Engineer: The target is a PIN domain-containing protein from Brachyspira: MNNKLINVCCLPDTSAISCILSSQDNKLNIHEEERINSLRILKEEINDFVISALVIHELVLGLEEKYLKDDAFIIIMNYIKSYFNSLKIEPLGTKSLKKYREIYNENKFLNKDRAKHKVDALIISNASSYAELNADRYSDFWFLTEDKTMLKYKVNNLKIYSLSDAVKATGRLI

The starting nanobody, numbered sequentially along its chain, is: QVQLVESGGGLVQPGRSLRLSCAASGYTISFKIAAWYRQAPGKQRELVASINPSGGATYADSVKGRFTISRDNGKNTVYLQMNSLKPEDTAVYYCNVGLSKYWGQGTQVTVSS

Structure prediction before any mutation:
Amino acid sequence: MNNKLINVCCLPDTSAISCILSSQDNKLNIHEEERINSLRILKEEINDFVISALVIHELVLGLEEKYLKDDAFIIIMNYIKSYFNSLKIEPLGTKSLKKYREIYNENKFLNKDRAKHKVDALIISNASSYAELNADRYSDFWFLTEDKTMLKYKVNNLKIYSLSDAVKATGRLI
Amino acid sequence: QVQLVESGGGLVQPGRSLRLSCAASGYTISFKIAAWYRQAPGKQRELVASINPSGGATYADSVKGRFTISRDNGKNTVYLQMNSLKPEDTAVYYCNVGLSKYWGQGTQVTVSS
Repeated sequence: MNNKLINVCCLPDTSAISCILSSQDNKLNIHEEERINSLRILKEEINDFVISALVIHELVLGLEEKYLKDDAFIIIMNYIKSYFNSLKIEPLGTKSLKKYREIYNENKFLNKDRAKHKVDALIISNASSYAELNADRYSDFWFLTEDKTMLKYKVNNLKIYSLSDAVKATGRLI
Repeated sequence: QVQLVESGGGLVQPGRSLRLSCAASGYTISFKIAAWYRQAPGKQRELVASINPSGGATYADSVKGRFTISRDNGKNTVYLQMNSLKPEDTAVYYCNVGLSKYWGQGTQVTVSS
């Protein structure tokens, strides 16, 4: 095991961390087990994780039910925060909206689902804005996704990794 | 199937204590988020307390410092210790485990002089 912490900020999207919630209703499949194991390894090597507030909202929408709407956000937020060593939930700001137009237009041909592309572009734009504002704190920013279309996106200040590729980038074995 | 049975409610005077229990059957709670909710007549159901698998707990502002959520994985049970009860705590209390959309019958807590 490498005892040196990597000076990287990780920014996972919904597909990268939804497995954390899947264990709550006994739906964990082999792929989700692999993702949870990858997250365990990553948090041993990397201290700082940042997620868009939109990711929390997407996770809450998956729970659909009038009895859990507002409370599900609080429960999920606190559970996800407790899962990582250091987690910041990053709200959308006007700087994210400027980056949104650039990222949306530069990657729009990678995803034919326009509604999905709009949301995906917004989430990664939020991550890119955070990376720009915090560029002096970290050697690199890793956007983590399990979405095959998102893995093809080009965003100049983010390295875009699957969980398994991020683990490889730490020098650890899965 | 999964069943949650809430118990421990009752009629108590202000300032007294109650301990609610939520016994789970049909699955284990060890790696599940657990929460207590309450619903007073004519009001929306509200979160009272939650506890994650690691033991970290969150409380509604109205109960912070007076209520304590806990879990006993060996007994497959979630608890809510309610101290310094007030009339405003009067409600049906519901347990939720694993972010389930299914709810039990709840247990009535009435705080009245």

Analyst: Every structure and every effect on binding here is a computed prediction, not a measurement.

Engineer: The first mutant is S54N in CDR2, where Ser54 only grazes target Ser82. What happens?

Analyst: It ranks about the same, so the starting design stays as the reference, our best so far. Asn54 also just brushes Ser82, probably too lightly to matter.

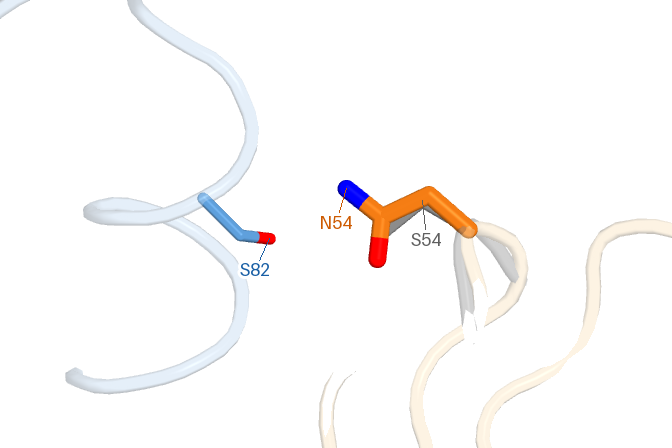
S54N is shown beside target Ser82, with the old side chain gray, the new one orange and the target blue. Here and below, any dashes link polar atoms that lie close in one sampled model; only those that persist from model to model count as bonds in the text.

Engineer: What about F31D+L99F+S100Y? In CDR1, the backbone of Phe31 hydrogen-bonds to target Gln24. In CDR3, Leu99 skims target Leu21, Gln24 and Ile75, and Ser100 has no lasting contact.

Analyst: This mutant ranks better and becomes the reference. Asp31 keeps the backbone bond, while Phe99 presses against target Leu21, Gln24, Leu63 and Ile75. Tyr100 lies against target Leu63, Tyr67 and Lys69 and hydrogen-bonds to Asp71 and Ala72. The rings plausibly fill empty space, though this mutant alone cannot divide the credit.

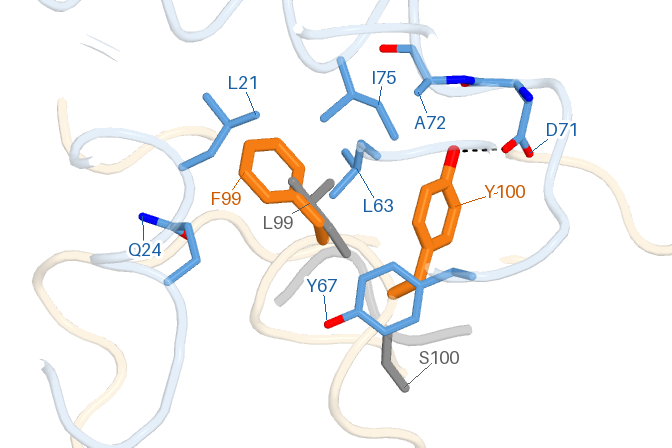
L99F and S100Y are shown with target Leu21, Gln24, Leu63, Tyr67, Asp71, Ala72 and Ile75.

Engineer: Suppose Y100S restores the serine, removing the ring that reaches from target Leu63 to Ala72?

Analyst: That is predicted to weaken binding, so Tyr100 stays. Ser100 finds no stable partner, and binder Tyr27 loses its hydrogen bond to the backbone of target Gln24. The tyrosine therefore seems to supply at least part of the previous gain.

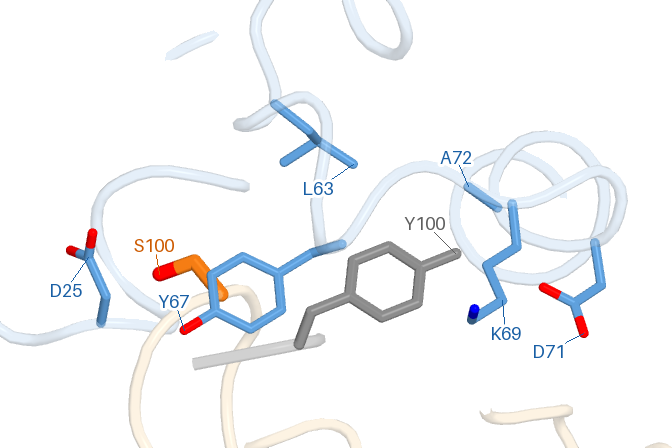
Y100S is shown with target Leu63, Tyr67, Lys69, Asp71 and Ala72.

Engineer: How does I33K+Y100F+K101Y fare? Ile33 in CDR1 touches target Gln24 and Tyr79, Tyr100 bonds to target Asp71 and Ala72, and Lys101 in CDR3 rests on target Asp25.

Analyst: It ranks far worse and is dropped. The nanobody cannot be placed reliably, so there are no new contacts to read. Burying a charge at position 33 could be costly, but any of the changes may contribute.

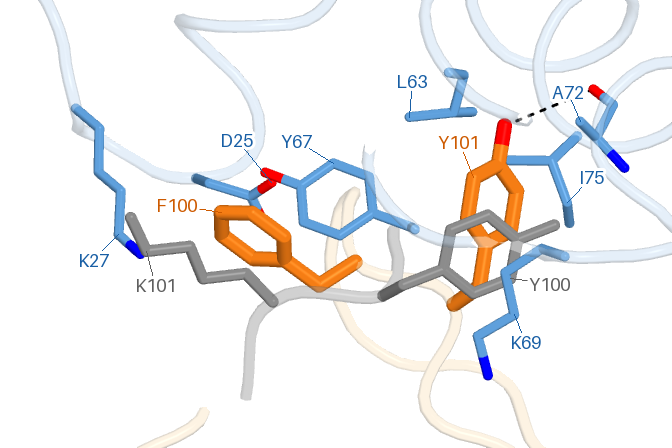
Y100F and K101Y are shown with target Asp25, Leu63, Tyr67 and Ala72.

Engineer: And T58V in CDR2, where the threonine sits against target Asn78?

Analyst: It is expected to be a stronger binder and is the new reference. Val58 keeps Asn78 and also reaches target Ile74. Replacing a hydroxyl with a methyl preserves the branched shape and probably suits that nonpolar neighbor on the helix.

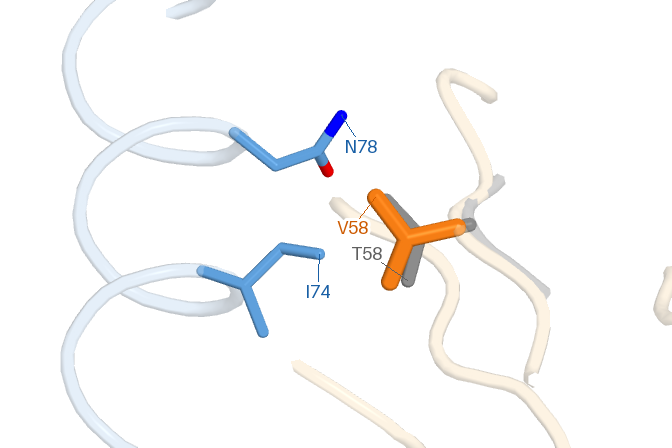
T58V is shown with target Ile74 and Asn78.

Engineer: What does Y100F do alone? Tyr100 now touches target Leu63, Tyr67 and Lys69, and hydrogen-bonds to Asp71 and the backbone of Ala72.

Analyst: The mutant ranks worse, so the tyrosine remains. Phe100 settles against target Leu63, Leu68 and Ala72 without those bonds. Binder Tyr37 also loses its bond to target Asp71, and binder Asn52 its bond to the backbone of target Asn78. A ring here seems to need the hydroxyl to anchor it.

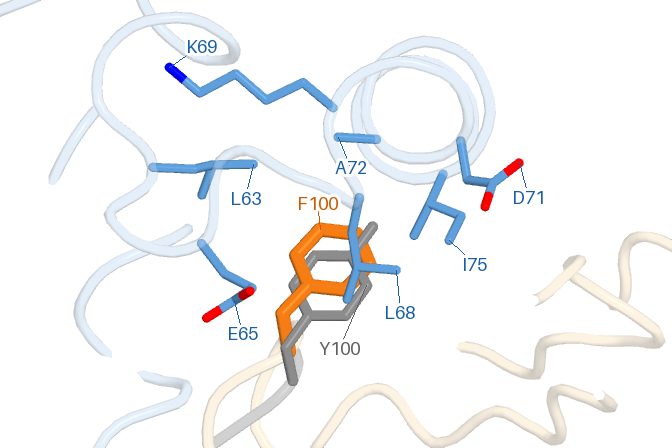
Y100F is shown with target Leu63, Leu68, Asp71 and Ala72.

Engineer: Next is I33L. Ile33 lies among target Gln24, Ile75 and Tyr79, with its backbone bonded to Gln24. How does its isomer do?

Analyst: It ranks far worse, with no dependable binding arrangement, and is discarded. Leucine branches farther from the backbone and may fit this spot poorly, but there are no contacts to confirm that.

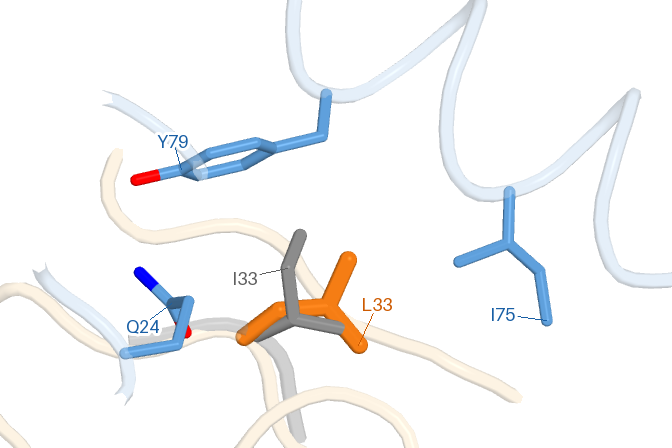
I33L is shown with target Gln24, Ile75 and Tyr79.

Engineer: Then Y27Q+F99R+Y100I? Tyr27 in CDR1 contacts target Gln24 and Asn26. Phe99 sits among target Leu21, Gln24, Leu63, Ile75 and Tyr79, and Tyr100 bonds to target Asp71 and Ala72.

Analyst: Together they are predicted to weaken binding greatly, and none is kept. Gln27 has no persistent contact, and Ile100 scarcely reaches target Tyr67. Arg99 touches target Leu63 and forms a salt bridge with Asp25, which apparently cannot make up for the lost aromatic contacts. No single change can be blamed.

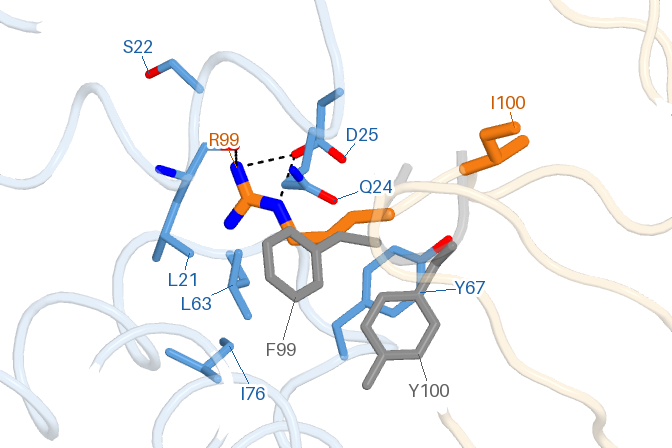
F99R and Y100I are shown with target Leu21, Gln24, Asp25, Leu63 and Tyr67.

Engineer: Tyr102 in CDR3 leans on target Asn26. What comes of Y102D?

Analyst: A weaker binder is expected, so the reference stands. Asp102 makes no steady contact. Binder Gly56 gains a backbone bond to target Asn78, but binder Tyr27 and Tyr37 lose their hydrogen bonds and Tyr100 leaves target Tyr67. The ring at 102 may help seat the surrounding loops.

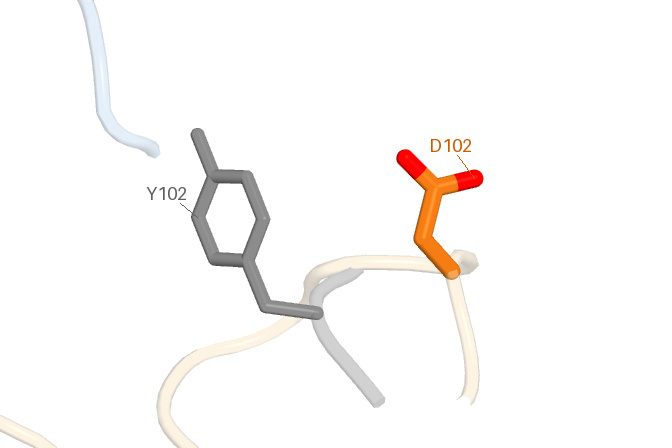
Y102D is shown with the old binder laid onto the new pose and no target residue near enough to draw.

Engineer: What about N52H+P53I+S54T in CDR2? Asn52 hydrogen-bonds to target Asn78 and Ser82, both it and Pro53 touch target Tyr79, and Ser54 grazes Ser82.

Analyst: This ranks far worse and is set aside, with no trustworthy model of the complex. Larger side chains and the loss of proline's rigidity could distort the loop facing the helix, though their effects cannot be separated.

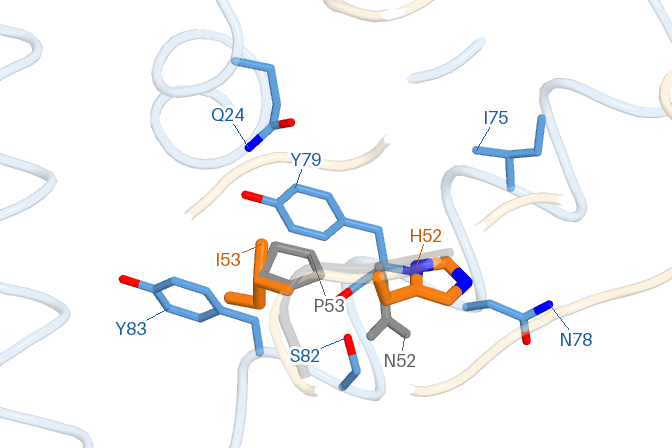
N52H and P53I are shown with target Asn78, Tyr79 and Ser82.

Engineer: Gly98 in CDR3 hardly meets target Gln24. How does G98S compare?

Analyst: The ranking is essentially unchanged, and Gly98 stays. Ser98 hydrogen-bonds to the backbone of Gln24, while binder Phe99 trades target Leu21 and Gln24 for Ala72. The gains and losses may cancel.

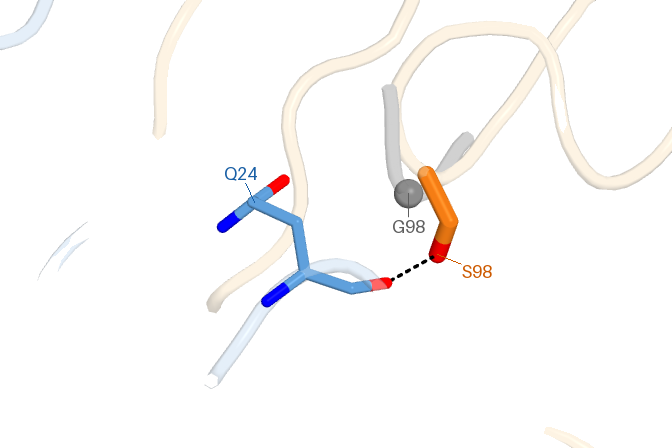
G98S is shown with target Gln24.

Engineer: And I33F+Y100S+K101S? Ile33 contacts target Gln24, Ile75 and Tyr79, Tyr100 bonds to target Asp71 and Ala72, and Lys101 has a salt bridge with target Asp25.

Analyst: It is expected to be a much weaker binder and is not carried forward. No reliable placement emerges. Y100S already ranks worse alone in an earlier reference, and crowding at 33 or the missing charge at 101 might add to that.

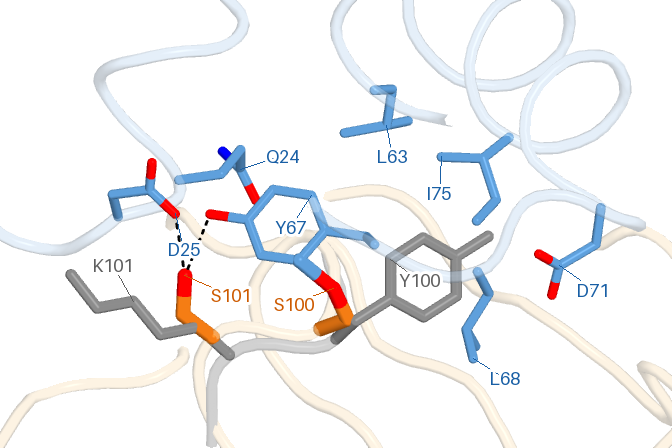
Y100S and K101S are shown with target Asp25, Leu63, Tyr67 and Asp71.

Engineer: Y100E puts an acid where the ring meets target Leu63, Tyr67, Lys69, Asp71 and Ala72. What is the result?

Analyst: It ranks about level with the reference, which keeps Tyr100. Yet Glu100 only brushes target Tyr67, and binder Tyr27, Tyr37 and Asn52 lose hydrogen bonds. Binder Phe99 picks up Tyr67, and binder Ser54 closes on target Ser82. These contacts do not really explain why glutamate is tolerated when serine and phenylalanine are not.

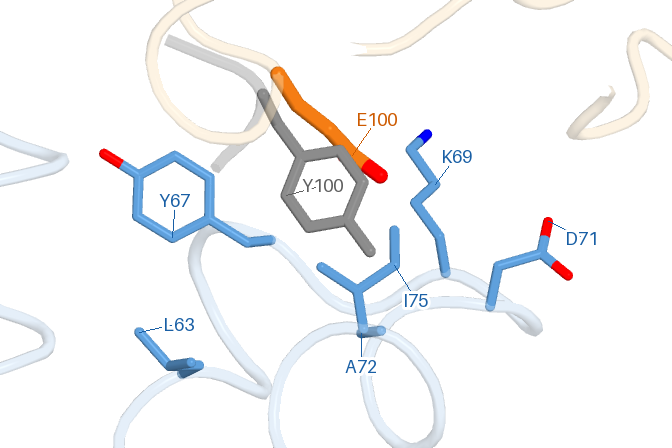
Y100E is shown with target Leu63, Tyr67, Lys69, Asp71 and Ala72.

Engineer: How about F99H, at the ring surrounded by target Leu21, Gln24, Leu63, Ile75 and Tyr79?

Analyst: The change is predicted to weaken binding, so Phe99 is retained. His99 touches only target Leu63 and Ile76, and binder Tyr100 no longer packs against target Asp71. A smaller, more polar ring probably matches this largely hydrophobic patch less well.

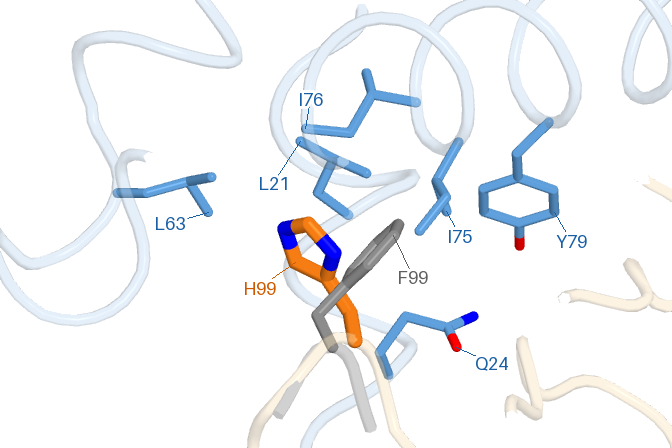
F99H is shown with target Leu21, Gln24, Leu63, Ile75, Ile76 and Tyr79.

Engineer: Lys32 in CDR1 lies against target Gln24. What does K32I do?

Analyst: It ranks worse, and the lysine stays. Ile32 still touches Gln24, and the only loss is between binder Tyr100 and target Lys69, so the contacts offer little explanation.

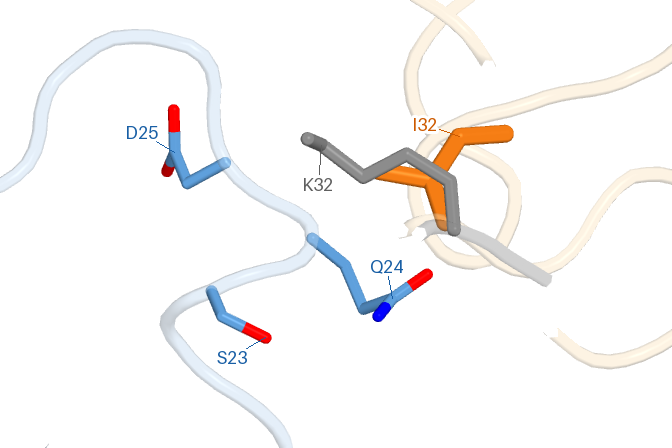
K32I is shown with target Ser23, Gln24 and Asp25.

Engineer: And K101L, where the lysine both rests on target Asp25 and pairs with its charge?

Analyst: That mutant is expected to be a weaker binder and is dropped. Leu101 still touches Asp25 but cannot form the salt bridge. With no other contact altered, the positive charge is probably what matters.

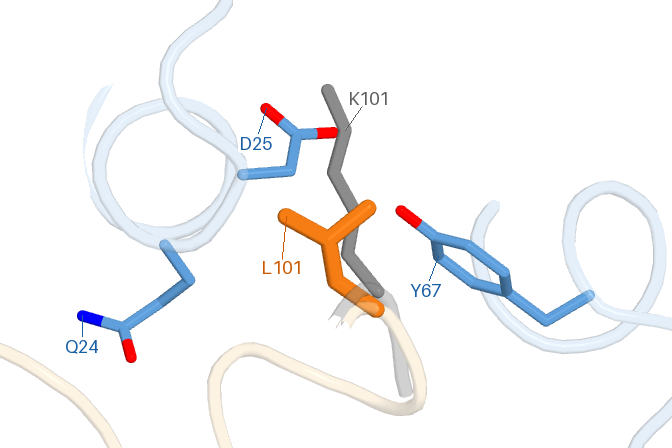
K101L is shown with target Gln24, Asp25 and Tyr67.

Engineer: What about I33N? Ile33 still has its backbone bond to target Gln24 and sits among Gln24, Ile75 and Tyr79.

Analyst: It ranks better and becomes the reference. Asn33 keeps the backbone bond and the contact with Tyr79. The backbones of binder Asp31 and Gly56 gain bonds to target Tyr79 and Asn78, respectively. Meanwhile binder Asn52 loses a bond to Asn78, Phe99 leaves target Leu63, and Tyr100 leaves target Lys69. A compact polar residue may let the loops settle differently. Asparagine branches where leucine does, so branching alone cannot explain their opposite outcomes.

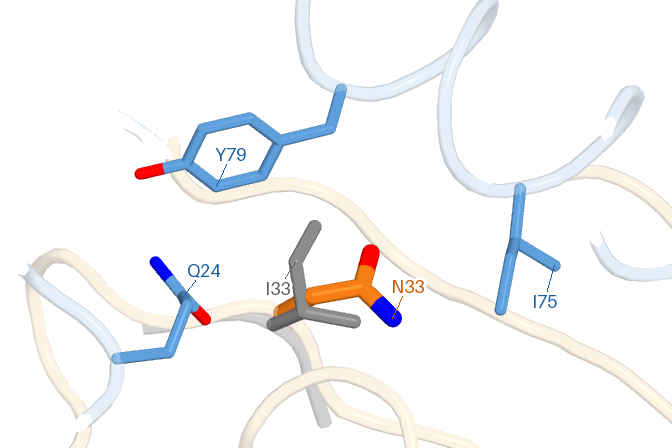
I33N is shown with target Gln24, Ile75 and Tyr79.

Engineer: Which design is best overall?

Analyst: The one carrying F31D+I33N+T58V+L99F+S100Y, which ranks far better than the start and has a confidently predicted interface: QVQLVESGGGLVQPGRSLRLSCAASGYTISDKNAAWYRQAPGKQRELVASINPSGGAVYADSVKGRFTISRDNGKNTVYLQMNSLKPEDTAVYYCNVGFYKYWGQGTQVTVSS

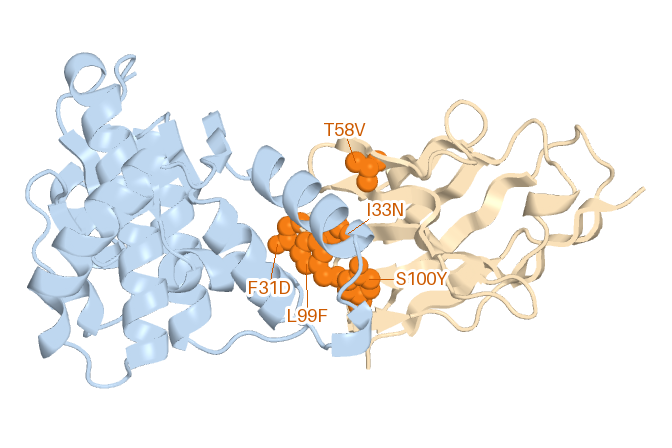
The whole final complex is shown with the target pale blue, the binder pale orange and the side chains that differ from the start as orange spheres.

Engineer: So what does this target want from a binder?

Analyst: In CDR3, the predictions favor phenylalanine at 99 against target Leu21, Ile75, Ile76 and Tyr79, a positive charge at 101 for target Asp25, and tyrosine at 102 beside target Asn26. At 100 they favor tyrosine, which combines packing with a bond to the backbone of target Ala72, although glutamate ranks similarly.

In the other loops, they favor lysine at 32 and a compact, polar asparagine at 33, both by target Gln24, and a small hydrophobic valine at 58 by target Ile74. Binder Asn52 and Pro53 hold the target helix around Tyr79, while framework Tyr37 and Leu47 meet it at Asp71.

They disfavor isoleucine at 32, leucine at 33 or 101, histidine at 99, serine or phenylalanine at 100, and aspartate at 102. Mutants that include lysine or phenylalanine at 33, replace 52 to 54 together, or strip several aromatic rings rank far worse, even when a new salt bridge appears.